Variants of a minibinder against glutaredoxin

Target, glutaredoxin: MDNTIKKIKEQIKKNLIILYMKGSPEHPKCGFSAQISQILCNSGFRFAYIDVLENPDIRLKLPEFANWPTFPQLWINGNLIGGCDIVTQMHKNGELIPLISNALKSATPNE

Starting binder: DPRFLKRLTIEQLKDEIADTKEMLERAKRGEISPKLNAYYGGKAYPEPIENMEEERQKRIKGLEFLISLYEKFLKEKEQ

All structures and binding outcomes described here come from computation, and none has been measured.

1. Binder mutation L36->A decreases predicted affinity relative to the starting sequence, which remains the working design. L36 sits in a loop and rests against target A48 and I50. The variant cannot be placed on the target reliably, but alanine is probably too short to cover this nonpolar patch.

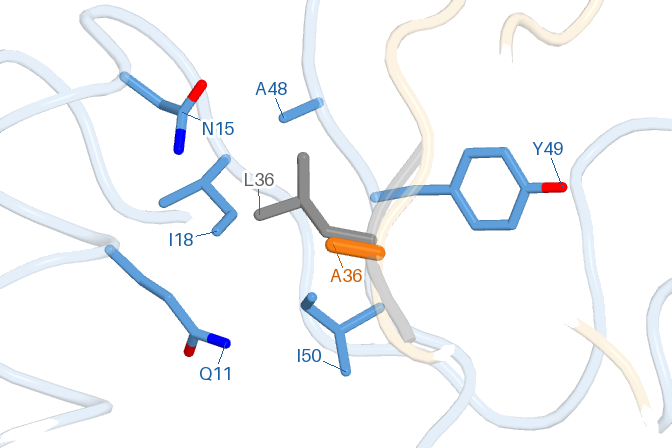
L36->A near target A48, Y49 and I50, with the old side chain in gray, the new one in orange and target residues in blue. Each close-up shows one of several predicted models, with close polar atoms joined by dashes; the discussion ignores those that don't recur across predictions.

2. With E16->V, in the binder's second helix, predicted affinity decreases sharply. E16 forms salt bridges with target K22 and R59. The variant's binding position is uncertain, though an uncharged valine would presumably leave both basic side chains without their partner.

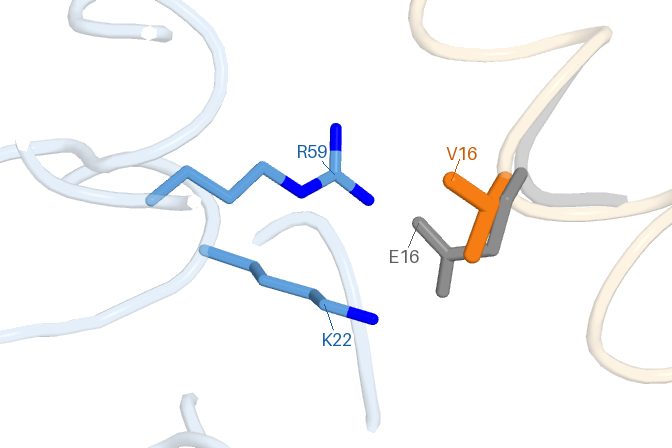
E16->V beside target K22 and R59, with the variant overlaid on the working design's pose.

3. Together, K35->N and L66->E decrease predicted affinity. In the working design, loop residue K35 lies near the similarly charged target K7, while L66, in the third helix, contacts target P56 and L60. No dependable pose emerges. A charge on that nonpolar surface may outweigh any relief of repulsion, but the two effects cannot be separated.

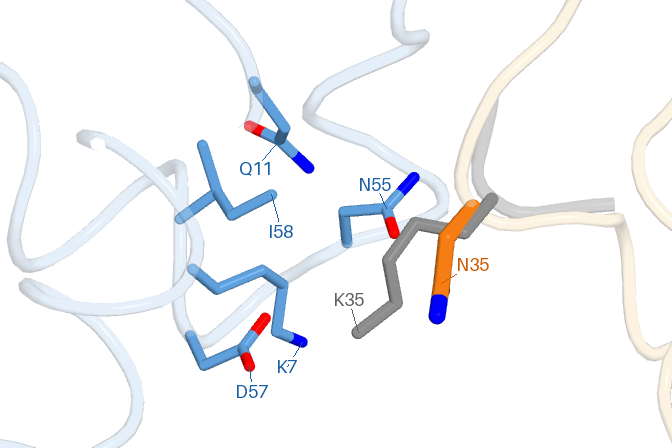
K35->N, one of the paired mutations, near target K7, Q11, N55, D57 and I58.

4. F65->W, in the binder's third helix, brings a large decrease in predicted affinity. F65 lies against target L60. Tryptophan is also hydrophobic, so its larger ring system may simply not fit, although the modelled complex is too uncertain to show this.

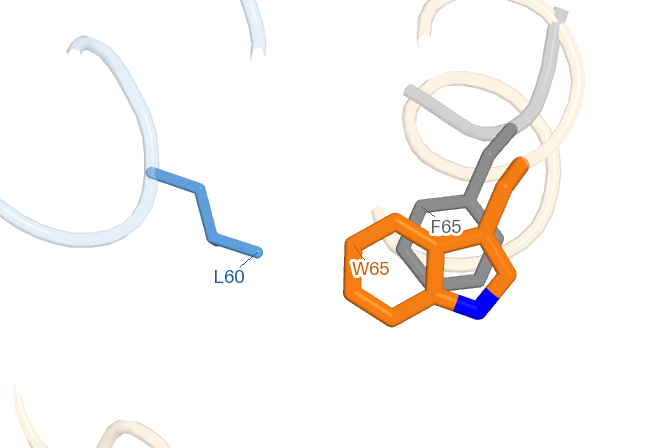
F65->W next to target L60.

5. Predicted affinity decreases steeply with K43->N, in the binder's second strand. K43 only grazes target E26, and the variant has no reliable pose. Some charge attraction may be lost, but the contacts do not explain so large an effect.

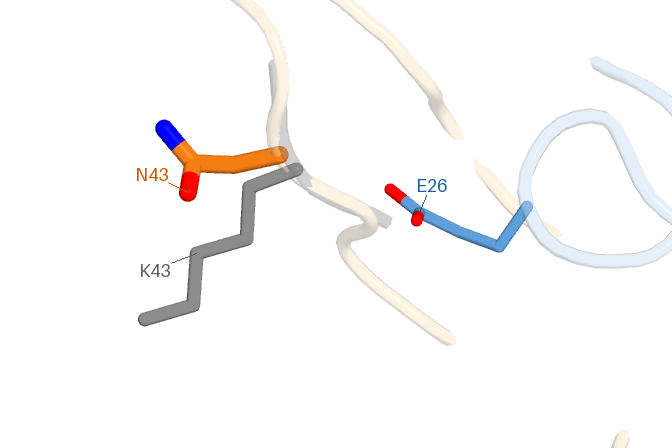
K43->N shown with target E26.

6. Y40->I, in the binder's first strand, greatly decreases predicted affinity. The tyrosine lies against target R46, and aromatic rings often make good partners for arginine. Where isoleucine would sit is unclear, but its short, branched side chain probably cannot supply the same flat surface.

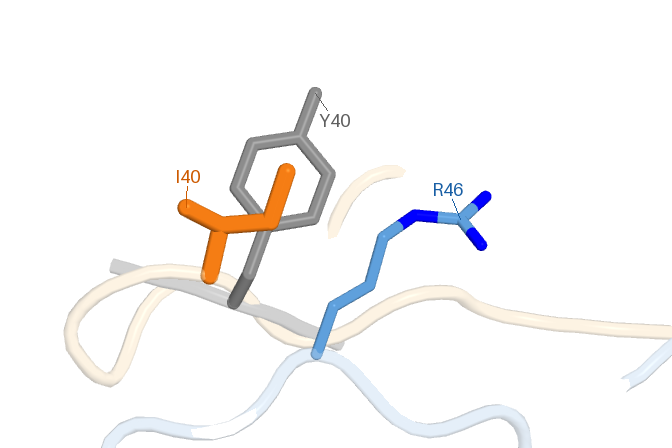
Y40->I beside target R46.

7. For L66->Y, predicted affinity decreases markedly. Binder L66 meets target P56 and L60, a nonpolar pair well suited to leucine. A longer, rigid side chain with a polar tip may crowd the site, though there is no trustworthy pose to confirm it.

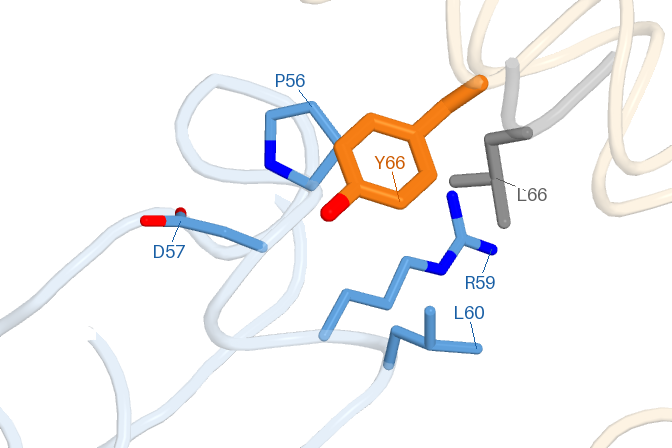
L66->Y among target P56, D57, R59 and L60.

8. Y39->E, in the binder's first strand, causes a large decrease in predicted affinity. Y39 nestles among target P25, C41, F47 and Y49, and its backbone hydrogen-bonds to that of F47. The variant's placement is unresolved. Glutamate likely gives up the ring's packing while bringing a charge into a largely hydrophobic site.

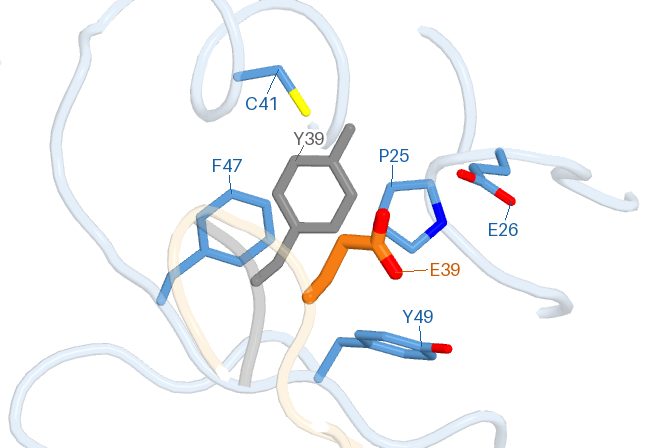
Y39->E with target P25, E26, C41, F47 and Y49.

9. Predicted affinity decreases with G42->H, in a binder loop. G42 makes only marginal contact with target E26, and the new contacts are uncertain, so neither explains the result. The loop may need a backbone shape that glycine adopts more easily.

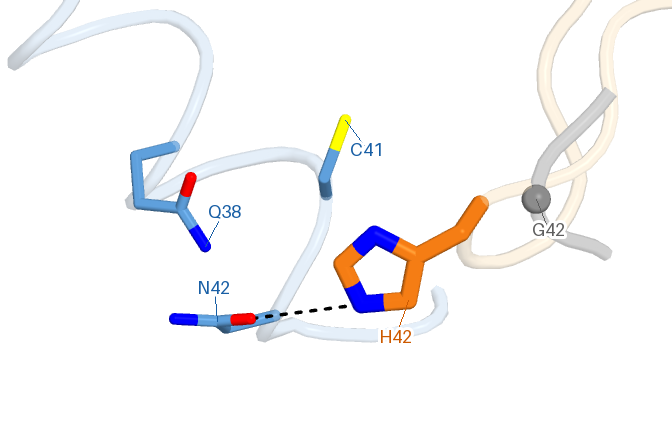
G42->H near target Q38, C41 and N42.

10. E16->Q decreases predicted affinity by a wide margin. Glutamine keeps roughly the size of binder E16 but cannot form its salt bridges with target K22 and R59. Although the pose is unreliable, this result and the valine variant together suggest that the negative charge itself matters.

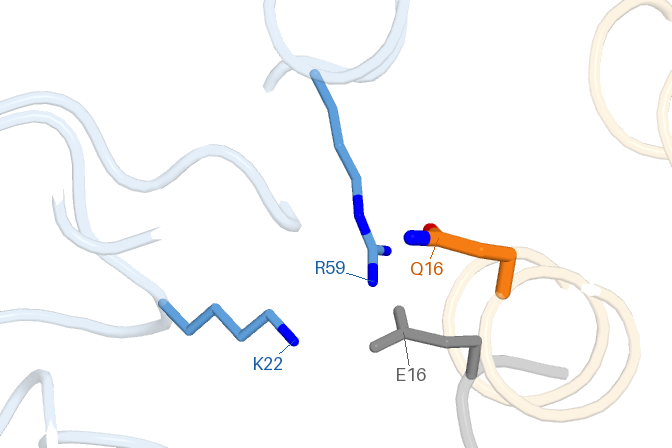
E16->Q alongside target K22 and R59.

11. Combining R7->L and L63->P strongly decreases predicted affinity, and the starting sequence is still the working design. R7, in the binder's first helix, just brushes target P69, while L63, in the third, rests on target P56. The variant has no well-defined placement. Proline may distort the helix, but neither mutation is tested alone.

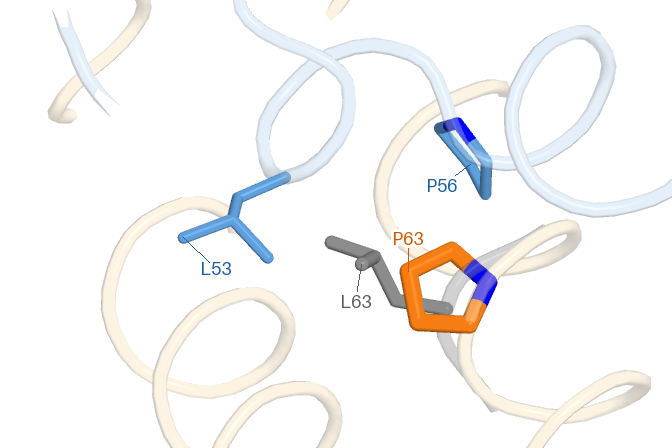
L63->P, one of the two mutations, near target L53 and P56.

12. K35->T greatly increases predicted affinity, and this variant becomes the working design. The binder's lysine sits close to the positive charge of target K7, whereas threonine contacts target I50 and N55 and hydrogen-bonds to N55. Trading repulsion for a close polar fit plausibly explains the gain, which comes despite the loss of a hydrogen bond from binder Y70 to target R59.

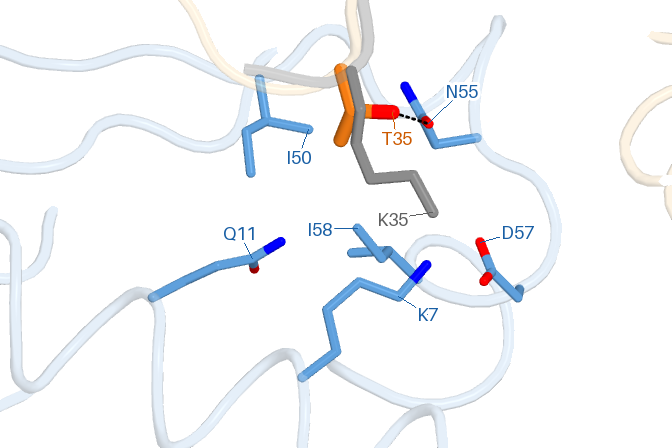
K35->T with nearby target residues, including K7, I50 and N55.

13. N37->Y, in the binder's first strand, leaves predicted affinity about the same, so the working design keeps N37. Both residues lie against target Y49 and share a backbone hydrogen bond with it, which may be why the side chain matters little. Elsewhere, binder L36 gains contact with target A48, and binder L66 and Y70 engage target R59, without evident benefit.

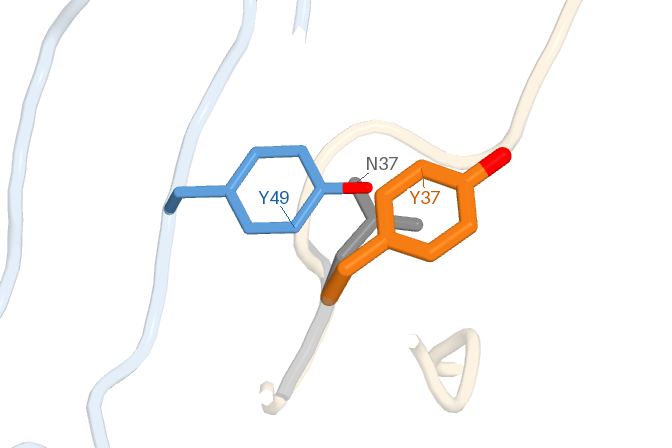
N37->Y beside target Y49.

14. When N37->Y is paired with L63->Y, predicted affinity increases, and both mutations enter the working design. Binder Y37 keeps the contacts with target Y49. Binder Y63 still rests on target P56 and adds hydrogen bonds to the backbone of target L53 and E54, which leucine's side chain cannot make. Binder M23 and S33 gain packing against target E54, as does binder L36 against target A48, while the salt bridge from binder E22 to target K29 is lost. Since N37->Y alone is neutral, L63->Y probably drives the gain, though it may depend on Y37.

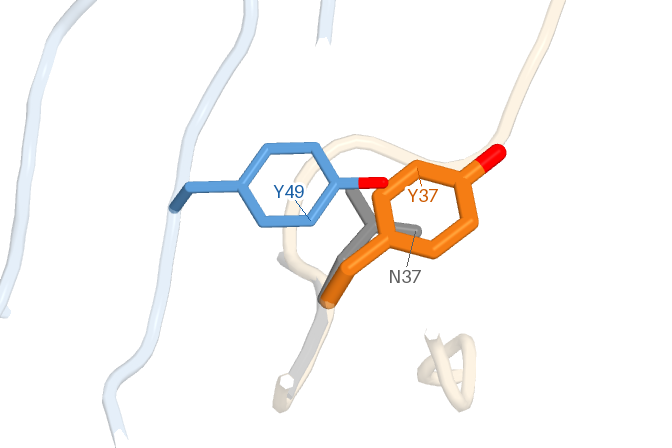
N37->Y in the double variant, shown with target Y49.

15. F4->M, in the binder's first helix, increases predicted affinity and is carried forward. F4 contacts target P63, E64, N67 and P69. Methionine retains these, reaches target W68 and makes a backbone hydrogen bond to target E64. Binder P2 and R3 also engage E64, and binder L5 meets target L60, while binder L36 loses target A48. The flexible side chain may let this end of the helix settle closer.

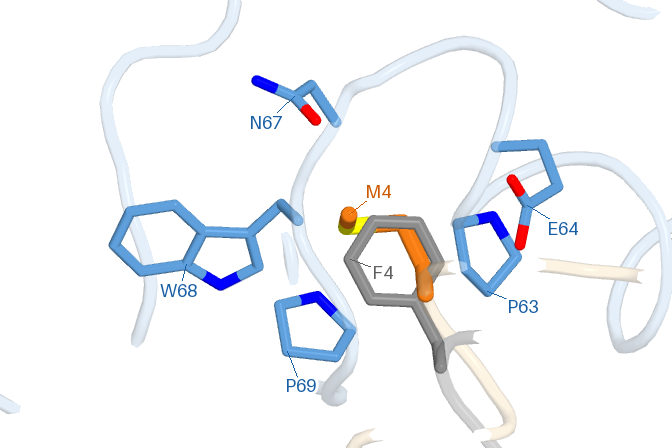
F4->M among target P63, E64, N67, W68 and P69.

16. Predicted affinity is essentially unchanged by F65->L, and the working design retains F65. Either side chain contacts target L60, which suggests that a medium-sized hydrophobic residue suffices here and an aromatic ring is optional.

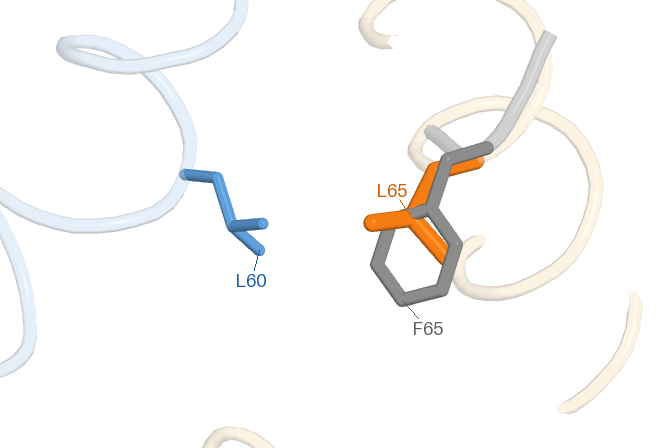
F65->L next to target L60.

The best design overall carries F4->M, K35->T, N37->Y and L63->Y. Its predicted affinity is far higher than that of the starting binder, and its interface is modelled with confidence.

Final binder: DPRMLKRLTIEQLKDEIADTKEMLERAKRGEISPTLYAYYGGKAYPEPIENMEEERQKRIKGYEFLISLYEKFLKEKEQ

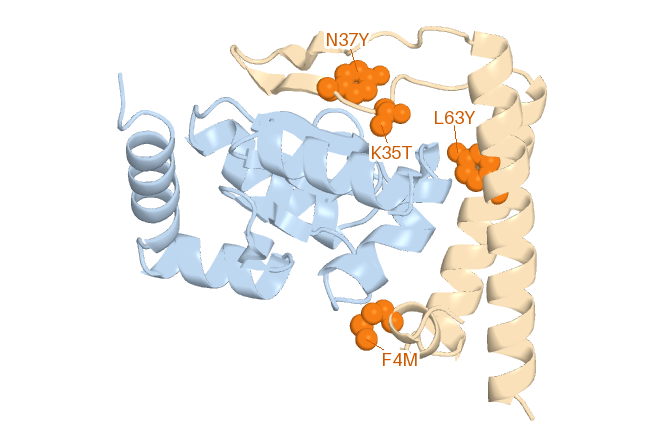
The final complex, with the target in pale blue, the binder in pale orange and side chains that differ from the start as orange spheres.

The predictions favor a binder that pairs a strand with the backbone of target F47 and Y49 and sets helices against the surface from target L53 to P69. On that strand, they favor tyrosine at binder position 39 for the hydrophobic site around target F47, and at position 40 against target R46. Position 37 accepts asparagine or tyrosine. Binder position 16 appears to need a negative charge facing target K22 and R59.

Among the other binder positions, leucine is favored at 36 and 66, phenylalanine or leucine at 65, and flexible methionine at 4. Side chains that both pack and hydrogen-bond suit position 35 (threonine) and, at least alongside Y37, position 63 (tyrosine).

The predictions argue against a positive charge at binder position 35 near target K7, a neutral residue at 16, a negative charge at 39, a small residue at 36 and extra bulk at 65 or 66. Binder G42 and K43 are best retained, for reasons the contacts leave unclear. Glutamate at 66 and proline at 63 are also suspect, though each appears only together with another mutation.